The target is a sterol-binding protein from Hyphomonas pacifica. The site is a mostly helical surface, where several methionines and a phenylalanine form a greasy patch alongside polar and acidic residues.

Target sequence: MDLAELTAKADSAVEPGGDFTKKVKFDFGDVGKLFIDGAAGKADNSDGDADATIKVTWDDFVKIAQGAMDPTMAFMQGKLKVEGDMSVAMQLQSLMKKFA

The starting design, an 85-residue minibinder: SPEEEARARADNRPFAEYLEEGISKYIAREHGYSEEARERLKAILRERFEEVFEKYPVEYIIEEFRKELAKAVAEFLKREREARQ

A model of the two together, with the target as the first chain:
């Protein structure tokens, strides 16, 4: 799975009028960004202002998505950094299940 | 201020609980610890959450909590290994 495939899945999973109405950005460094606009019900690869930003390498993100790395351990170890509104980041947990 | 601290504590409690549950579960599974040991670790992690709000300004809470979680786990692992010898 690459960033383009992830972005397409995220865009399909987020719906206008759902419980997730905020903006979240995943920053994968050189690989690029995933920007999710909950209110608009879409996702793309733009670099905009978000309510929360999650900084993680692409490789570590893939490991987390595959179940090979625990996200709470990744946070504790500094591999996953969360900036901005923590309540927004918490809302992602249910949304992330839809990416599988 | 006490009011700002109380608000920040409440706002961050769900995130802290998520970390406490996930970290304690992962550590207990990885090392084969009992449910009782897992609950002891979770209680320790919760205490560190409370201590962070007593020691640090609210703008530093998330990073300082991350550091305290890492320290608490390292200390717990050392203590449990010594008890197993």

From the binder's first helix, F15, Y18, L19, I23, Y26 and I27 cover a surface that includes target T72, M73, F75 and M90. From its third helix, I62 meets target F75 and M86, while R66, L69 and V73 gather around target M76.

All structures and effects on binding here are computed by a prediction model, not measured. Each variant makes changes to the best binder so far, called the template.

## Variant 1: N12A, Y26H, I62L

N12 grazes target M86, Y26 lies against target D70 and M73, and I62 touches target F75 and M86. Relative to the starting design, this trio is predicted to bind better, and it becomes the template.

A12 now rests on target M86, H26 keeps the tyrosine's partners, and L62 trades target F75 for V82, while binder L69 picks up F75. A snugger nonpolar fit around M86 may explain the gain, though no single change can claim it.

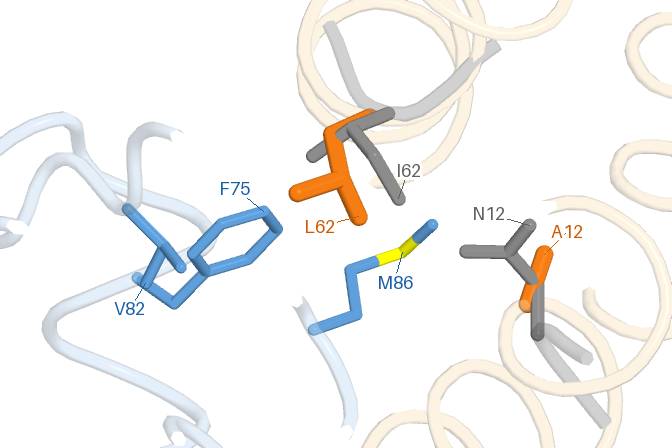
I62L and N12A beside target F75, V82 and M86, with old side chains gray, new ones orange and target residues blue. The close-ups each come from a single predicted structure, whose polar contacts are dashed; the text counts only contacts that most of the models share.

## Variant 2: R7L

R7, early in the first helix, has no lasting contact with the target. With leucine there, the modelled association seems to deteriorate, so arginine stays.

L7 makes no steady contact either, leaving the drop unexplained by contacts. Perhaps positive charge is useful near the target's acidic D85.

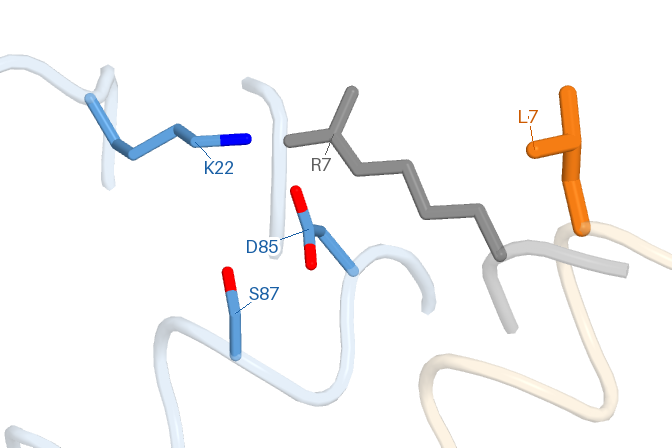
R7L with target K22, D85 and S87.

## Variant 3: P14A, Y18F

In the first helix, P14 touches target M90, and Y18 touches target T72 and Q93. These changes likely make the binder neither tighter nor looser in the model, and neither is kept.

A14 still meets M90, while F18 keeps T72 and lets go of Q93. Both the proline ring and the tyrosine hydroxyl appear dispensable.

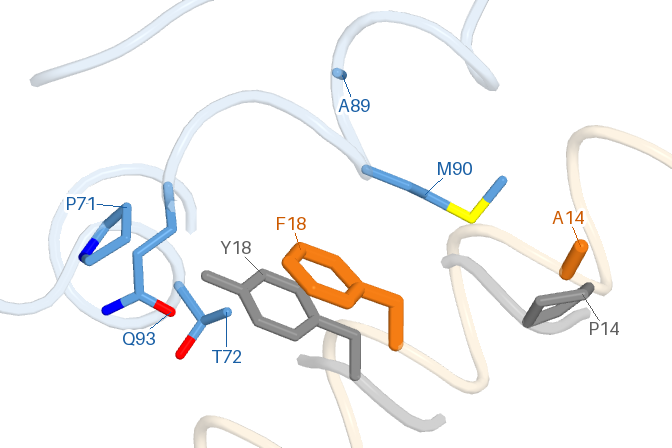
Y18F and P14A with target P71, T72, A89, M90 and Q93.

## Variant 4: A8Q, F15L, L19P

A8 brushes target M86, F15 sits on target F75 and M90, and L19 meets target T72 and F75. The computed result looks like a major downgrade, and the template stands.

The model cannot place this binder reliably. Proline at 19 is a natural suspect because it interrupts a helix's backbone hydrogen bonds, but the changes are not tested separately.

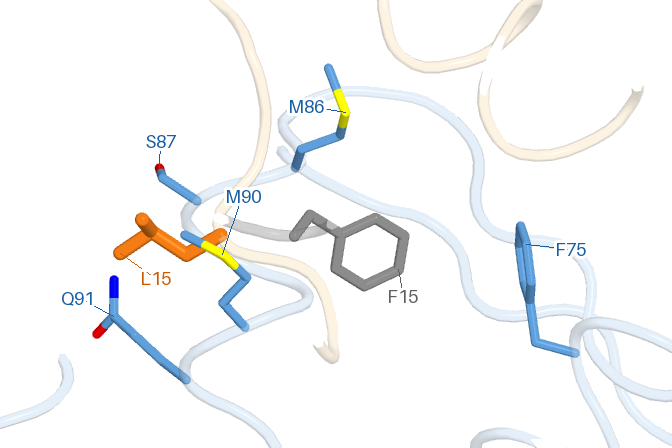
F15L, laid onto the template's pose, with target F75, M86, S87, M90 and Q91.

## Variant 5: P14A, Y18F, R79A

The changes at P14 (on target M90) and Y18 (on target T72 and Q93) return, joined by one at R79, a third-helix residue with no steady target partner. Predicted binding is about the same as the template's, so nothing carries forward.

Contacts at 14 and 18 match variant 3. A79 stays off the target, which probably explains why losing that arginine matters little.

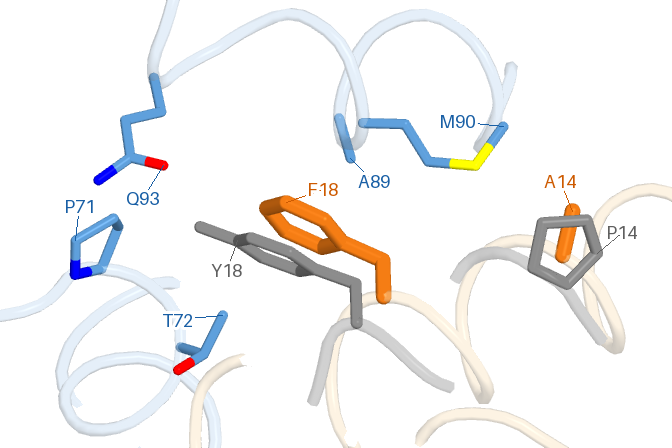
Y18F and P14A near target P71, T72, A89, M90 and Q93.

## Variant 6: F15Y, R66G, V73A

F15 contacts target F75 and M90. R66 lies along target F75 and M76 and hydrogen-bonds to the M76 backbone, and binder V73 also touches that methionine. With these changes, the predicted association deteriorates sharply, and the variant is dropped.

No trustworthy binding arrangement emerges. Glycine removes the arginine side chain and favors helices poorly, alanine offers less nonpolar surface, and tyrosine brings a hydroxyl to a greasy patch. Any of these could contribute.

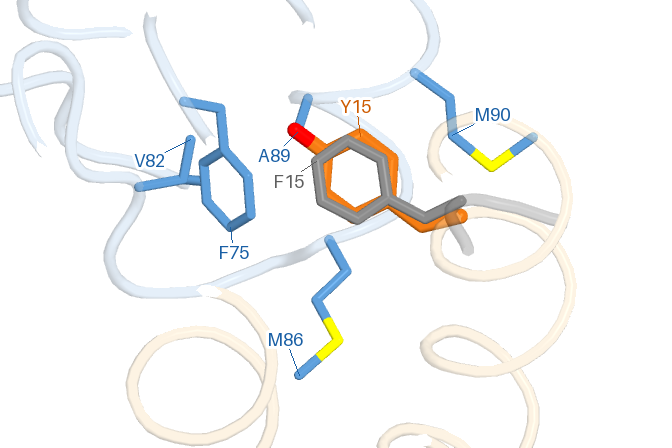
F15Y with target F75, V82, M86, A89 and M90.

## Variant 7: F15D, R66T

This pair replaces the ring on target F75 and M90 and the arginine holding the target's M76 backbone. It is expected to make a far looser binder, and the template is retained.

Again the placement is too uncertain to read contacts. Burying aspartate's charge among nonpolar side chains should be costly, and threonine is probably too short to stand in for arginine.

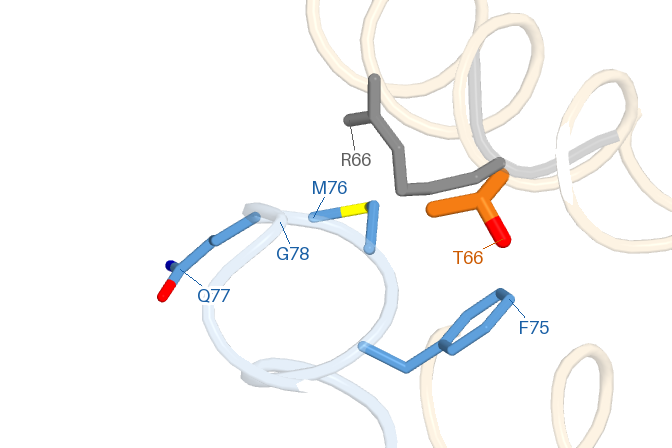
R66T, laid onto the template's pose, with target F75, M76, Q77 and G78.

## Variant 8: R7V, D11I, L62V

R7 has no stable partner, D11 sits near the like-charged target D85, and L62 rests on target V82 and M86. In the model this looks like a steep downgrade, and it is set aside.

V7 stays unengaged, I11 reaches target M86 and S87, and V62 swaps target V82 for F75. Binder R66 also loses its hydrogen bond to target M76. That loss, or the missing charge at 7, may outweigh any relief from separating two acids.

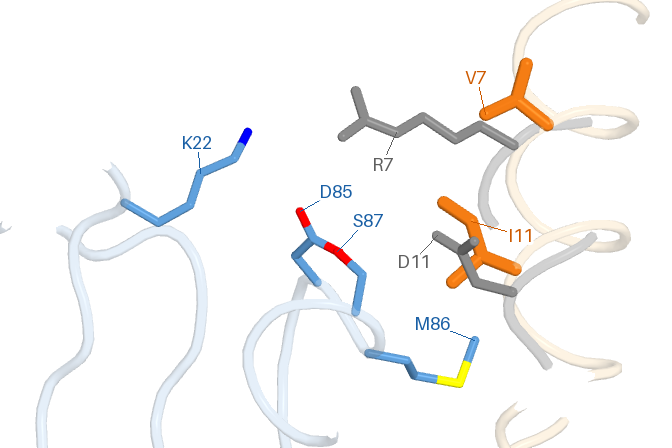
D11I and R7V with target K22, D85, M86 and S87.

## Variant 9: Y18F

Y18, against target T72 and Q93, now loses its hydroxyl with no accompanying change. Relative to the template, the variant is predicted to bind about the same, and it is not adopted.

F18 touches target T72 and M90, suggesting that the ring does the useful work.

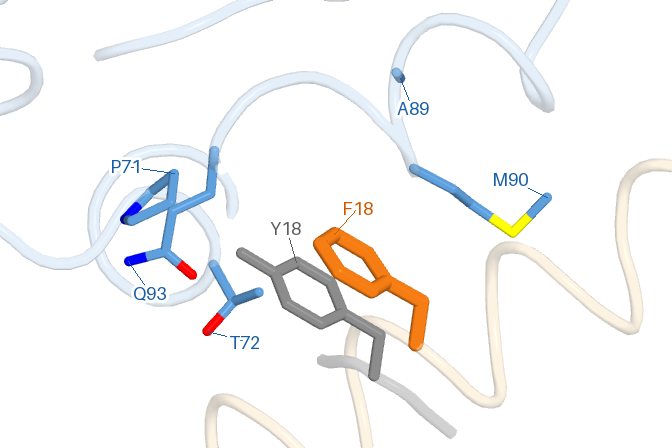
Y18F with target P71, T72, A89, M90 and Q93.

## Variant 10: A8N, L62V

A8 only skims target M86, while L62 leans on target V82 and M86. With both changed, the computed association seems to hold, and the template stays.

N8 remains peripheral, V62 meets target F75 and M86, and binder D11 gains contact with M86. Valine appears acceptable at 62, so it is unlikely to explain variant 8 alone.

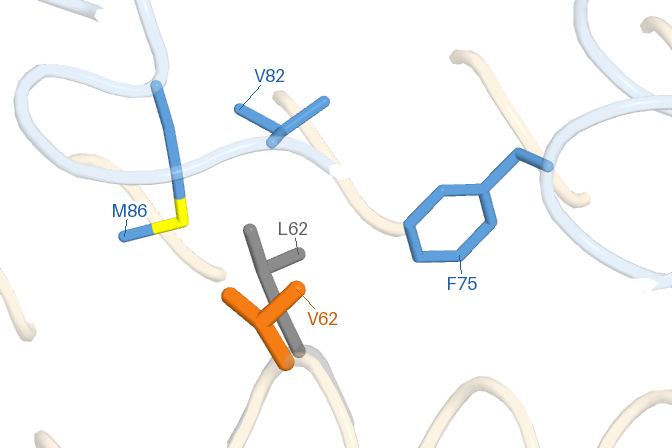
L62V with target F75, V82 and M86.

## Variant 11: R7K, Y18F

R7 lacks a steady contact, and Y18 lies on target T72 and Q93. Together the changes likely make a tighter binder in the model, and this becomes the template.

K7 forms a salt bridge with target D85 and a hydrogen bond to target S87. F18 keeps T72, and binder D11 gains target M86. Since Y18F alone is neutral, lysine's new polar contacts are the likely source of the gain.

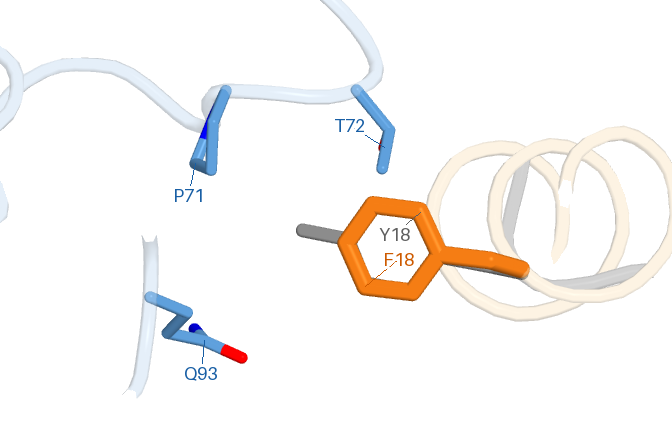
Y18F with target P71, T72 and Q93.

## Variant 12: F15V

In the new template, F15 spans target F75, M86 and M90. The prediction for valine looks like a wash, so phenylalanine stays.

V15 keeps both methionines but loses F75. Elsewhere on the binder, K7 loses its salt bridge, D11 shifts from target M86 to S87, and F18 gains target M90 and Q93. The neighboring ring may compensate for the smaller side chain.

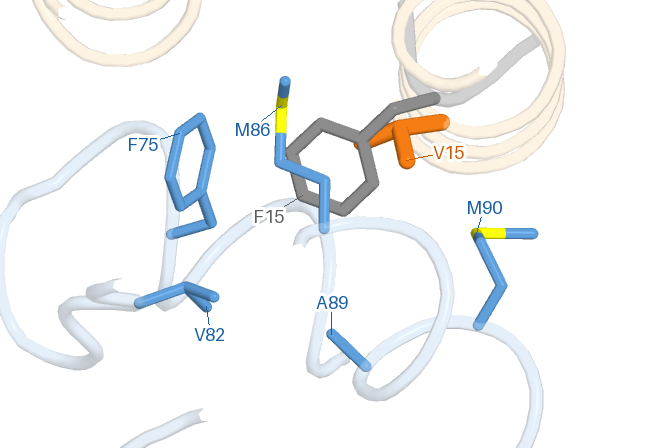
F15V with target F75, V82, M86, A89 and M90.

## Variant 13: R66T

R66, which covers target F75 and M76 and bonds to the latter's backbone, now changes alone. The variant is predicted to bind far worse than the template and is discarded.

T66 still touches M76 but loses F75 and the hydrogen bond, although binder L62 picks up F75. Arginine apparently supplies both a long stem for packing and a tip that reaches the backbone. Its removal plausibly contributes to variants 6 and 7 too.

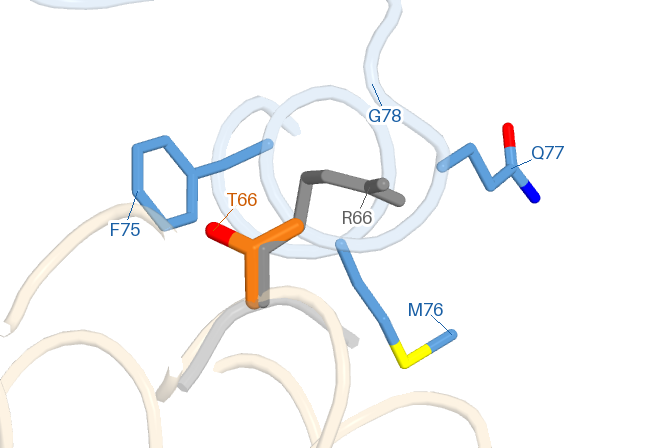
R66T with target F75, M76, Q77 and G78.

## Variant 14: L19I, I23L

L19 meets target T72 and F75. I23 nestles against target T72, M73 and M76, with a backbone hydrogen bond to T72. With the isomers swapped, the modelled association seems to hold, and the template is unchanged.

Both positions keep their contacts, though binder F18 loses T72. Nonpolar bulk seems to matter more here than exact branching.

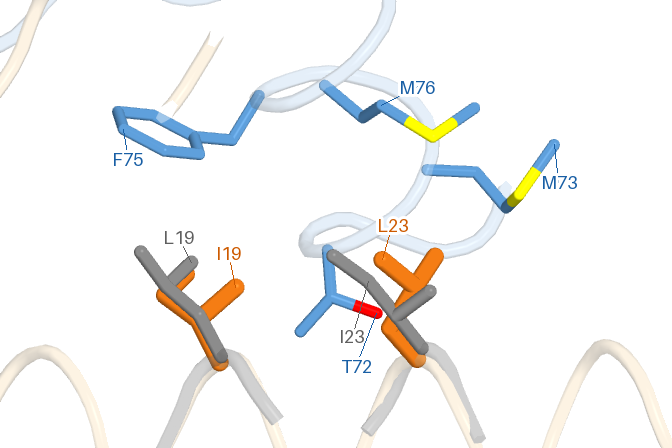
I23L and L19I with target T72, M73, F75 and M76.

## Variant 15: I23A

This change trims the side chain lying against target T72, M73 and M76 to a methyl group. It is expected to make the binder looser, so isoleucine stays.

A23 only grazes T72 and M73, and the backbone hydrogen bond goes. Binder F18 and L19 also lose T72, and D11 loses target M86. A large side chain at 23 probably helps seat the whole helix.

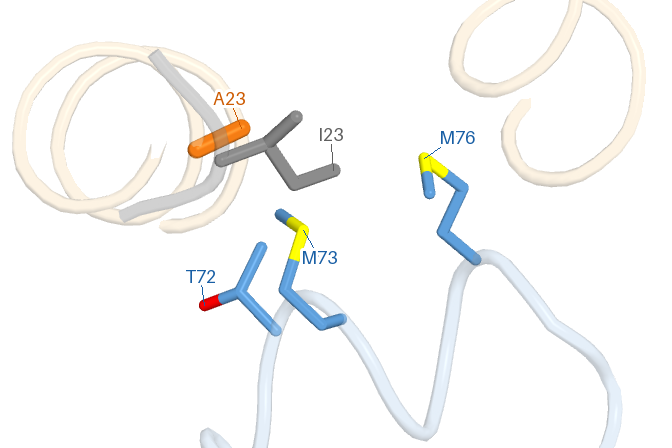
I23A with target T72, M73 and M76.

## Variant 16: L62M, V73I

In the template's third helix, L62 touches target M86 and V73 touches target M76. The computed outcome looks like a large downgrade, and neither change is kept.

M62 reaches target F75, V82 and M86, and I73 retains M76. However, binder K7 loses its salt bridge, D11 moves from target M86 to S87, and F15 loses M86. The new side chains may nudge the first helix out of place, though either could be responsible.

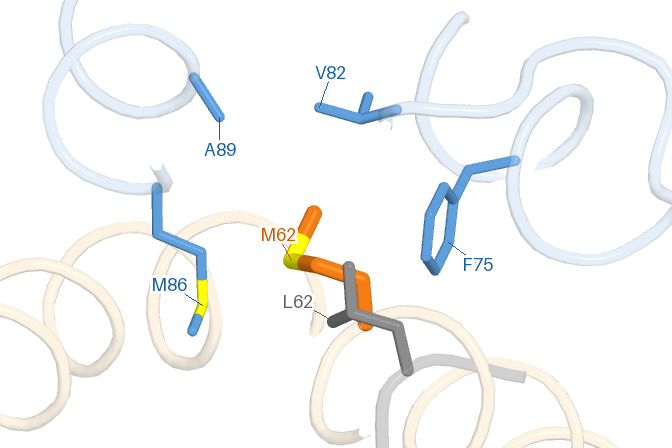
L62M with target F75, V82, M86 and A89.

## Variant 17: A12I

A12, in the first helix, rests on target M86. Relative to the template, isoleucine here is predicted to bind better, and it is kept.

I12 itself only brushes M86. Binder F18 gains target M90 and Q93 and L62 gains target F75, while D11 loses M86 and P14 loses M90. The local contact does not explain the gain, which may come from the interface settling differently.

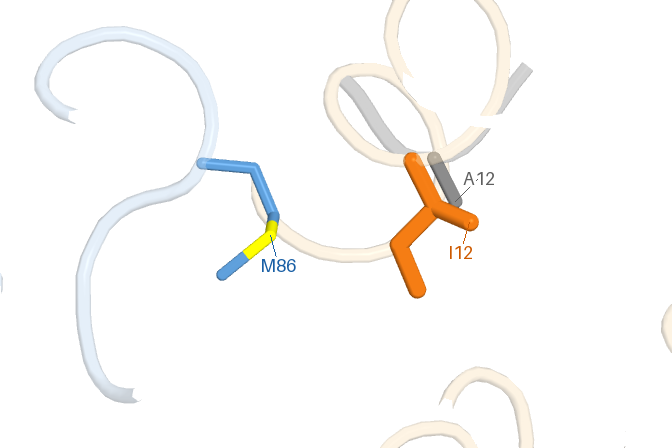
A12I with target M86.

## What this target wants

Variant 17 is the best design overall, predicted to bind far better than the start, with a confidently modelled interface. It carries R7K, N12I, Y18F, Y26H and I62L.

Final sequence: SPEEEAKARADIRPFAEFLEEGISKHIAREHGYSEEARERLKAILRERFEEVFEKYPVEYILEEFRKELAKAVAEFLKREREARQ

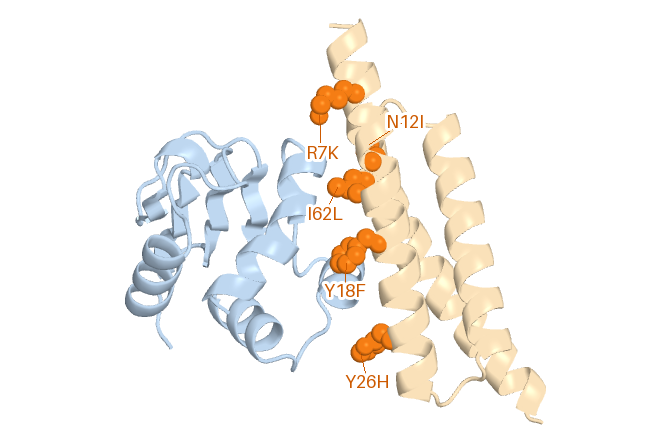
The final complex, with the target pale blue, the binder pale orange and side chains that differ from the start as orange spheres.

The predictions favor a nonpolar binder face over the target's methionines and F75, supported by well-placed polar contacts. The clearest preferences on the binder are arginine at 66, reaching the target's M76 backbone, and isoleucine or leucine at 23. Lysine at 7 appears to suit target D85, and isoleucine is preferred to alanine at 12.

Binder positions 15, 18, 19 and 62 supply further hydrophobic packing with some latitude: phenylalanine or valine at 15, either tested aromatic at 18, and branched nonpolar residues at 19 and 62. H26 and I27 cover target M73, while L69 and V73 cover target M76.

The predictions argue against shortening 66, shrinking 23 or making 7 nonpolar. Proline at 19, aspartate or tyrosine at 15, and the L62M and V73I pair also look risky, though that evidence comes only from combined changes.